# Binder and bacterial mobile domain: a contact-by-contact study

The target is a PEP-utilising enzyme mobile domain-containing protein from Bacteria.

Target sequence: MGKFFGAPPPPSDEPGVLRGAAGSAGSVRGVARVVRSLADAQRLQPGEILVTETTAPAWTPLFASAAAVVTDTGGVLSHCAVVAREYMIPAVVGTAMATAVIPDGATIEVDGAAGVVRILAD

Starting binder, a 94-residue minibinder: GSSVKVEEEKDSIVITMEAPKKLFRRKHGLLWQVGALGRMVPVIVYPNGEVKVYAEGNKRPMPAIVEKREVDEERKRKKIRVRINKKNILAANQ

A model of the two together, with the target as the first chain:
Amino acid sequence: MGKFFGAPPPPSDEPGVLRGAAGSAGSVRGVARVVRSLADAQRLQPGEILVTETTAPAWTPLFASAAAVVTDTGGVLSHCAVVAREYMIPAVVGTAMATAVIPDGATIEVDGAAGVVRILAD
Amino acid sequence: GSSVKVEEEKDSIVITMEAPKKLFRRKHGLLWQVGALGRMVPVIVYPNGEVKVYAEGNKRPMPAIVEKREVDEERKRKKIRVRINKKNILAANQ
Repeated sequence: MGKFFGAPPPPSDEPGVLRGAAGSAGSVRGVARVVRSLADAQRLQPGEILVTETTAPAWTPLFASAAAVVTDTGGVLSHCAVVAREYMIPAVVGTAMATAVIPDGATIEVDGAAGVVRILAD
Repeated sequence: GSSVKVEEEKDSIVITMEAPKKLFRRKHGLLWQVGALGRMVPVIVYPNGEVKVYAEGNKRPMPAIVEKREVDEERKRKKIRVRINKKNILAANQ
């Protein structure tokens, strides 16, 4: 076992890639808006991508404005994933770190089927 | 291309990241999702040379030492070598 461990979930040599679970299929590019609380939710503009820790029923109106949703927590049966499918927008959930590593205002691409978020050049 | 090399030592993990030099100029930083000790260890390298290293499940960066920054001007590539303590990777999930 030299100096390298066995495989974690497959890392990508491609920089700028964040992985999670496939919450809702679809692919979209847009501006990331990192929203940490419902009081902060008014910062989300129509067509932006909602990046948040988790969602709950009080957050549901934001899905009508969002182009996609990315969350730190949750799985394919989470509130976020279920609602994103109902609104037919892409979602990547369970990234663990999206709110910490995705810069607010950056252009990102959400591939909901692959469970991948790409942070694009600004 | 880009590449990542992960080396384990007794108490440390050493991460070496290499990519075209121009990619390190992204103002939002350049994110690498690195695997170590069975965990995902995100790393962000900023144009000013600052590096932030995270452990899966912990949104605050851990202490990290940037040991080497190399630029190969002929090949237009940059390499960065970073050292972190294993305890910070393992403790983040507790």

Every structure and every binding outcome below was computed, and none was measured in a laboratory.

## Helix 1, position 25

The first step made one mutation in the binder, R25->N, in helix 1. The new design was predicted to bind better than the start, so N25 was carried forward. Neither the arginine nor the asparagine had a steady contact with the target. The mutation removed a positive charge from a stretch already rich in them (R26 and K27 follow directly), but the contacts don't explain the gain.

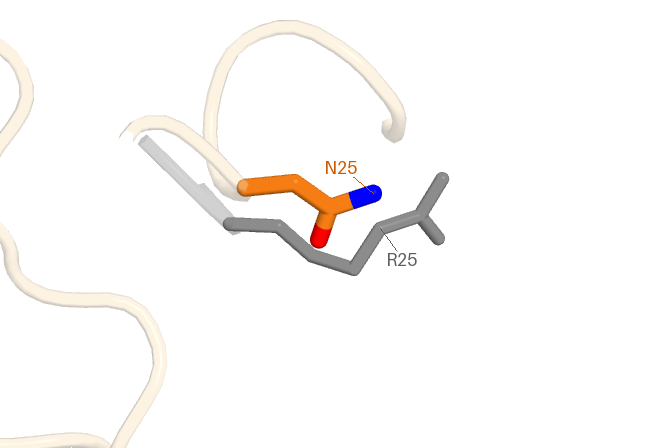
Close-up of R25->N, with the old side chain in gray and the new one in orange; no target residue, which would be blue, is close enough to be drawn. Throughout, dashed lines are the polar contacts of just the one model drawn; only those that persist from model to model count as bonds in the text.

## The loops and strands facing P15, M97 and the acidic pair

The next step paired two loop mutations, H28->F and K59->E. The double mutant was far less likely to bind, by the model, and neither change was kept. In the best design so far, the binder's H28 packed against the target's P103 and D122. K59 did more: it formed salt bridges with the target's E53 and D72, lay against M97 and A100, and hydrogen-bonded to T99. With both mutations in place, the model could no longer settle on a way for the two proteins to dock. Glutamate would probably repel E53 and D72, since all three are negative, but the pair was tested together, so the loss can't be assigned to K59->E alone.

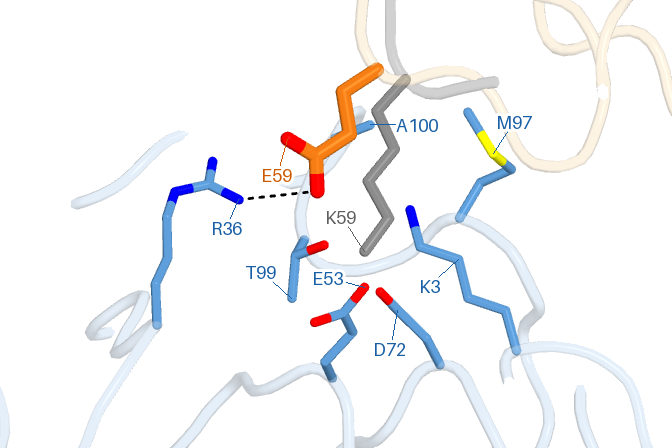
Close-up of K59->E, with the target's K3, R36, E53, D72, M97, T99 and A100.

L30->D came next, alone, in strand 3 of the binder. It was predicted to bind far worse, and L30 stayed. The leucine had packed on the target's P15, a contact between two nonpolar side chains. With aspartate there, no reliable docking was predicted. A likely reason is that a charged side chain is a poor partner for proline and would rather stay in water.

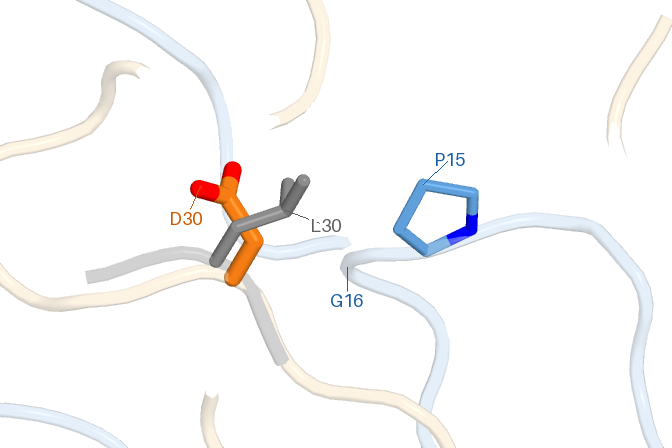
Close-up of L30->D, with the target's P15 and G16.

Two aromatic residues were then changed at once: W32->R in strand 3 and Y54->H in strand 5. The model expected far weaker binding, and both mutations were dropped. W32 had packed on the target's P15, and Y54 on M97 and V101. The variant had no dependable predicted pose, so its new contacts can't be read. Both replacements are more polar than the residues they displaced, which probably suits these nonpolar partners less well, though the step doesn't show which change mattered more.

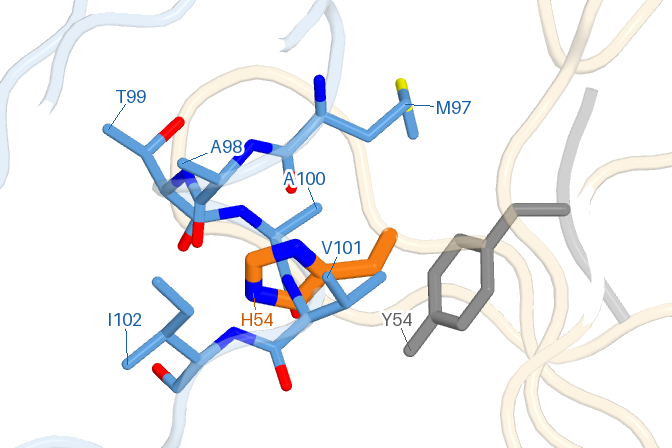
Close-up of Y54->H, laid onto the earlier design's pose, with the target's M97, A98, T99, A100, V101 and I102.

## Helix 1 again, and strand 4

Position 25 returned with N25->E. The design was predicted to bind more tightly than the best design so far, and E25 was carried forward. Like the asparagine, the glutamate had no steady contact with the target, so the interface again offers no explanation.

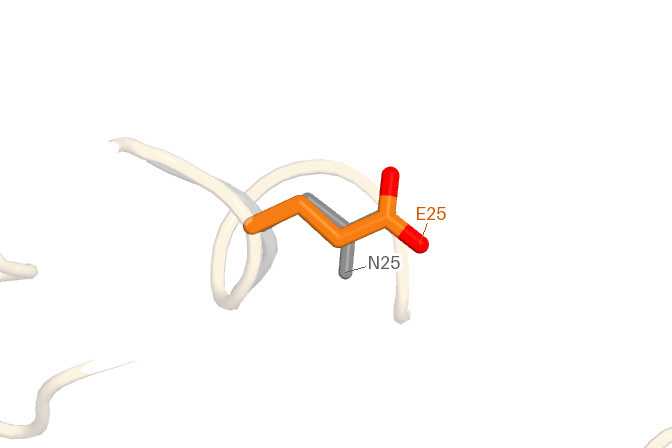
Close-up of N25->E; no target residue is close enough to be drawn.

In strand 4, the mutation was P42->Y. This was a large gain: the model rated the design far more likely to bind, and Y42 was carried forward. The binder's P42 had packed only on the target's M97. Y42 kept that contact and also reached L18 and V101, while the binder's Q33 lost its own packing on L18. The probable reason is size: a large aromatic ring can cover several nonpolar side chains where proline covered one.

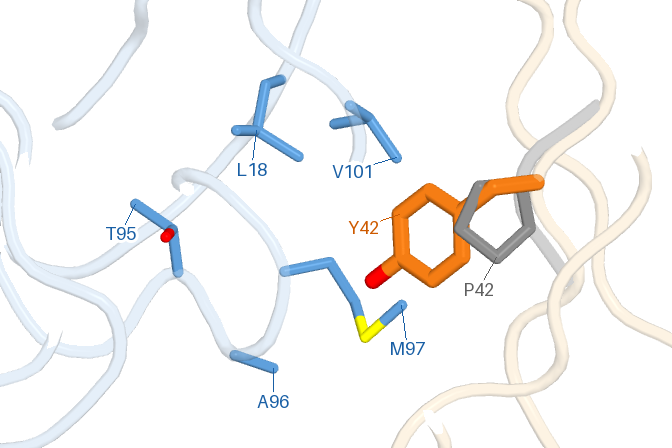
Close-up of P42->Y, with the target's L18, T95, A96, M97 and V101.

Y42->F then removed only the hydroxyl group from that ring. Predicted binding was about the same, so the best design so far kept its tyrosine. Phenylalanine packed on the same three target residues, L18, M97 and V101. This suggests that the ring, which both residues share, supplies most of the contact here.

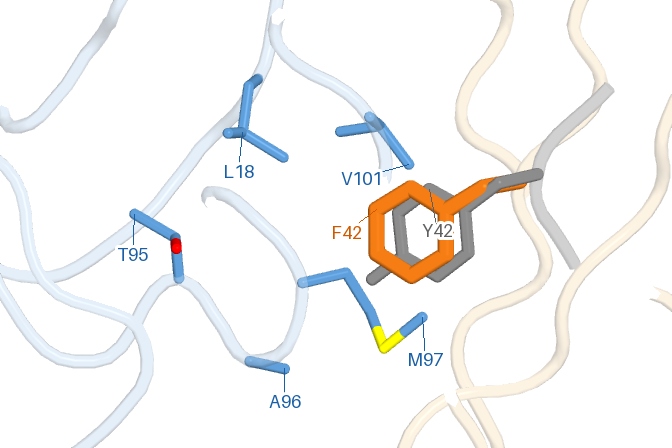
Close-up of Y42->F, with the target's L18, T95, A96, M97 and V101.

E25->N undid the earlier change in helix 1, now with Y42 present. It made no real difference to predicted binding, and E25 stayed. Neither residue had a steady contact with the target. Glutamate's earlier advantage over asparagine did not reappear here, so it is best held loosely.

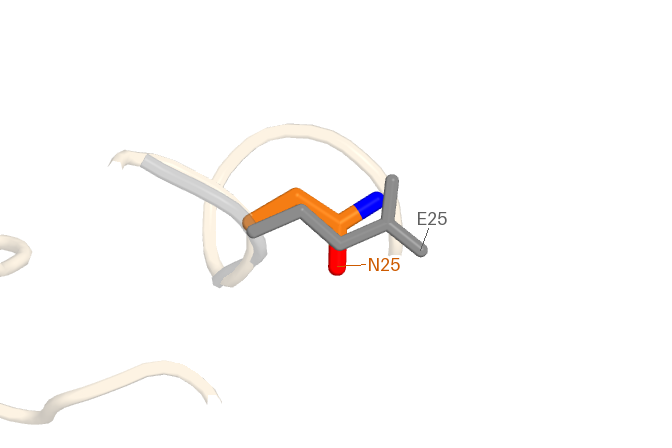
Close-up of E25->N; no target residue is close enough to be drawn.

K27->R, in the loop after helix 1, swapped one positive side chain for another. The design was predicted to bind about as well as before, and K27 was retained. The binder's backbone at this position hydrogen-bonded to the target's D122 with either residue. Arginine's side chain added packing and a salt bridge with D122, yet the prediction didn't improve. An extra contact in a model is not always an extra gain.

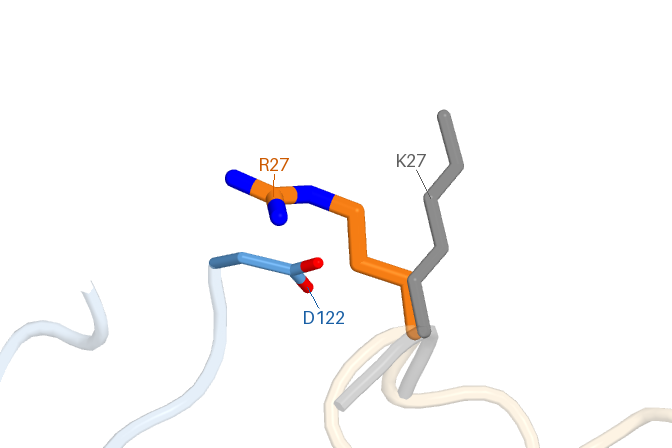
Close-up of K27->R, with the target's D122.

F24->Y and E25->N were made together in helix 1. The outcome was level with the best design so far, which was left unchanged. None of the residues involved, old or new, had a steady contact with the target, which fits the lack of any clear effect.

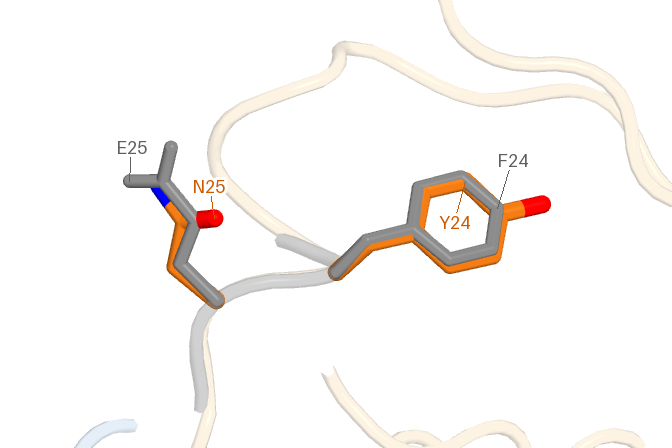
Close-up of F24->Y and E25->N; no target residue is close enough to be drawn.

## Strand 3, strand 1 and strand 5

W32->I tested the strand 3 tryptophan by itself. The variant was predicted to bind far worse, and W32 stayed. Tryptophan had packed firmly on the target's P15, whereas isoleucine made only slight contact with it. Isoleucine is nonpolar too, so greasiness alone was evidently not enough; the larger, aromatic side chain probably covers the proline better.

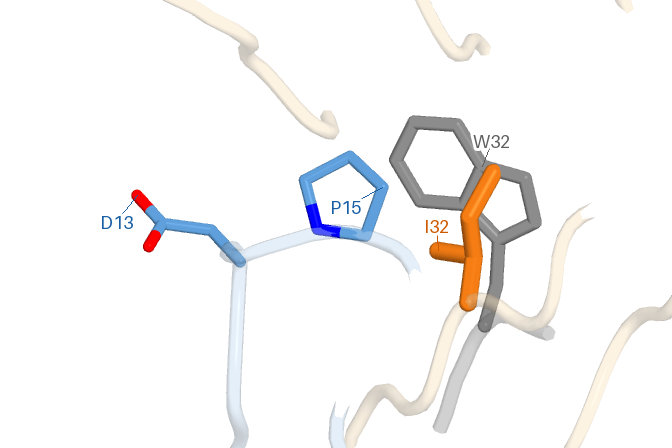
Close-up of W32->I, with the target's D13 and P15.

V4->T, in strand 1, replaced a nonpolar side chain with a polar one of similar size. Predicted binding barely moved, and V4 was kept. Valine had touched the target's S12 and D13 only lightly, while threonine hydrogen-bonded to D13. Elsewhere, the binder's Q33 gained a hydrogen bond to the backbone of the target's V17 and packing on L18. The contacts don't show why these additions brought no benefit.

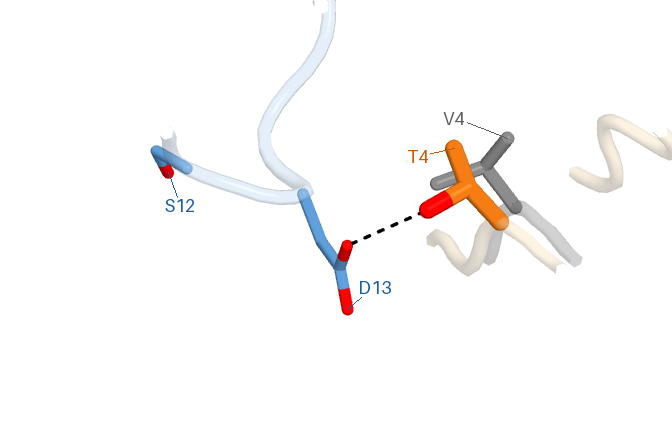
Close-up of V4->T, with the target's S12 and D13.

The following step enlarged two side chains, with L30->F in strand 3 and Y54->W in strand 5. The pair was far less likely to bind, by the model, and both mutations were discarded. L30 had packed on the target's P15, and Y54 on M97 and V101; the double mutant gave no trustworthy docked arrangement. The added bulk may not have fitted, but the two changes can't be separated.

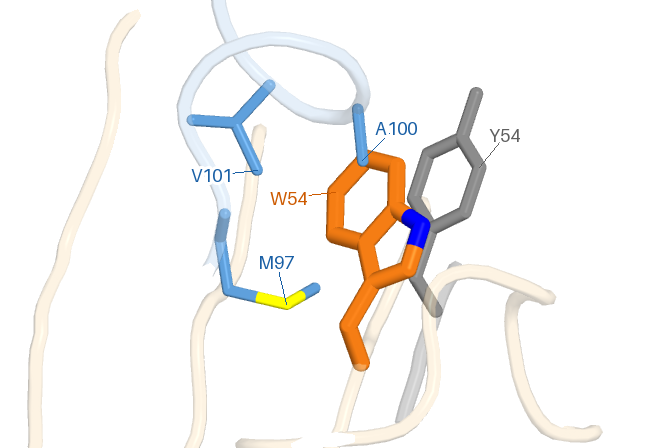
Close-up of Y54->W, with the target's M97, A100 and V101.

## Positions 28, 40, 42, 44 and 59

H28->Y, in the loop after helix 1, was combined with M40->N in strand 4. The design was predicted to bind better, and both mutations were carried forward. The binder's H28 had packed on the target's P103 and A106. Y28 kept both contacts and added a side-chain hydrogen bond to the backbone of G105. Neither M40 nor N40 had a steady contact with the target, while the binder's L31 gained packing on L18. Tyrosine offers both a ring and a polar hydroxyl, which plausibly suits this mixed spot, but M40->N may have contributed as well.

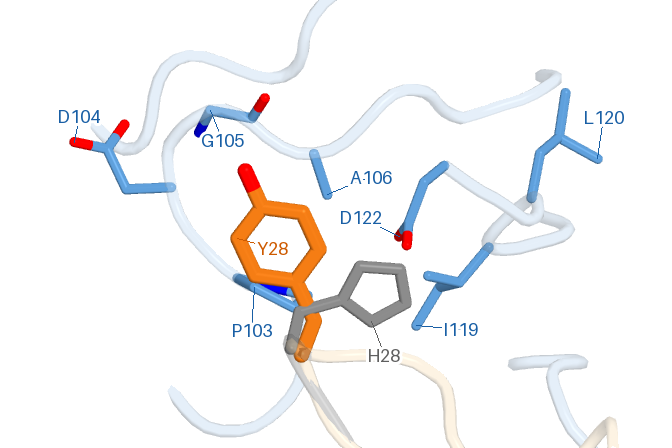
Close-up of H28->Y, with the target's P103, D104, G105, A106, I119, L120 and D122.

I44->Q in strand 4 was then joined by K59->R in the loop after strand 5. Together they were predicted to bind more weakly, and neither was kept. Q44 still packed on the target's V101 and gained a hydrogen bond to its backbone. R59 preserved the salt bridges with E53 and D72 and the hydrogen bond to T99, but it lost the packing on M97 and A100 and came close to the target's R36, a like charge. Y28 also lost its hydrogen bond to G105, and Y42 its packing on V101. Repulsion from R36 may be part of the cause, although I44->Q can't be ruled out.

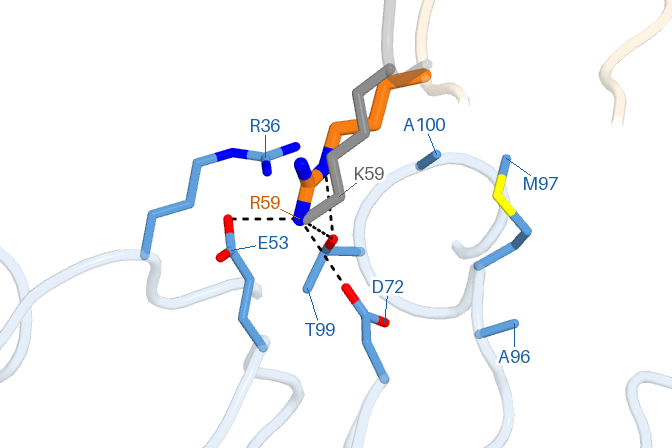
Close-up of K59->R, with the target's R36, E53, D72, A96, M97, T99 and A100.

Y42->F was tried again, now alongside Y28 and N40. This time the model expected weaker binding, and Y42 stayed. Phenylalanine again packed on the target's L18, M97 and V101, just as tyrosine did, so the listed contacts don't explain why the hydroxyl mattered more in this setting.

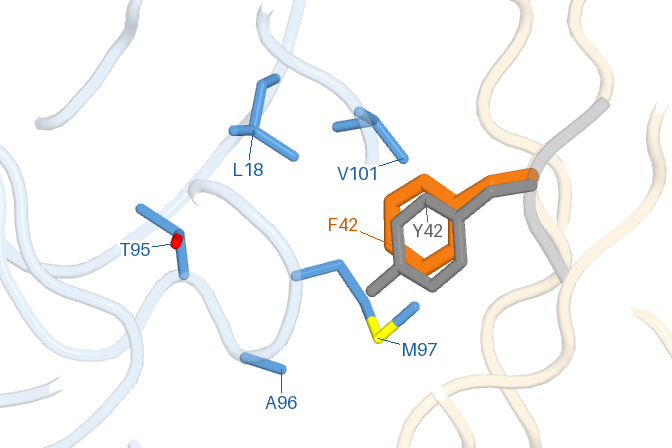
Close-up of Y42->F, with the target's L18, T95, A96, M97 and V101.

## The best design overall

The best design overall was the one that gained H28->Y and M40->N. It differs from the start by R25->E, H28->Y, M40->N and P42->Y, and it was predicted to bind far better than the start.

Best binder: GSSVKVEEEKDSIVITMEAPKKLFERKYGLLWQVGALGRNVYVIVYPNGEVKVYAEGNKRPMPAIVEKREVDEERKRKKIRVRINKKNILAANQ

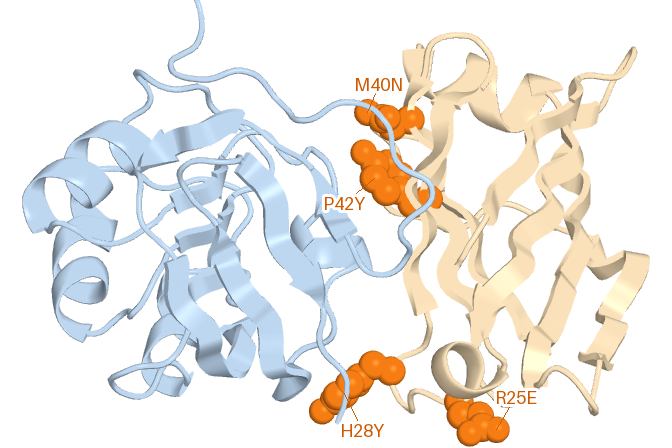
The whole final complex, with the target in pale blue, the binder in pale orange, and the side chains that differ from the start as orange spheres.

## What this target wants from a binder

The predictions favor a broad nonpolar face in the binder, flanked by a positive charge. At the target's P15, they favor leucine at position 30 and tryptophan at 32. Aspartate at 30 and isoleucine at 32 each failed alone in the model; phenylalanine at 30 and arginine at 32 were tried only in pairs, so the case against them is less certain.

Around L18, M97 and V101, a large aromatic side chain at 42 is favored over proline. Tyrosine is the safer choice, since phenylalanine matched it once and fell behind once. Tyrosine at 54 and isoleucine at 44 also cover this patch, but their replacements were tested only alongside other mutations.

Beside the target's E53 and D72, position 59 should probably carry a positive charge, and lysine looks preferable to arginine, again on paired evidence. A negative charge there is best avoided. Near P103, G105 and A106, tyrosine at 28 looks promising, with its share of the credit unsettled.

Away from these contacts, the predictions disfavor arginine at 25 but separate asparagine from glutamate only inconsistently. Positions 4 and 27 each accepted the one mutation tried, with little predicted effect. The broader lesson is to protect the nonpolar core and the charge pairing first, and not to count each new contact as a gain.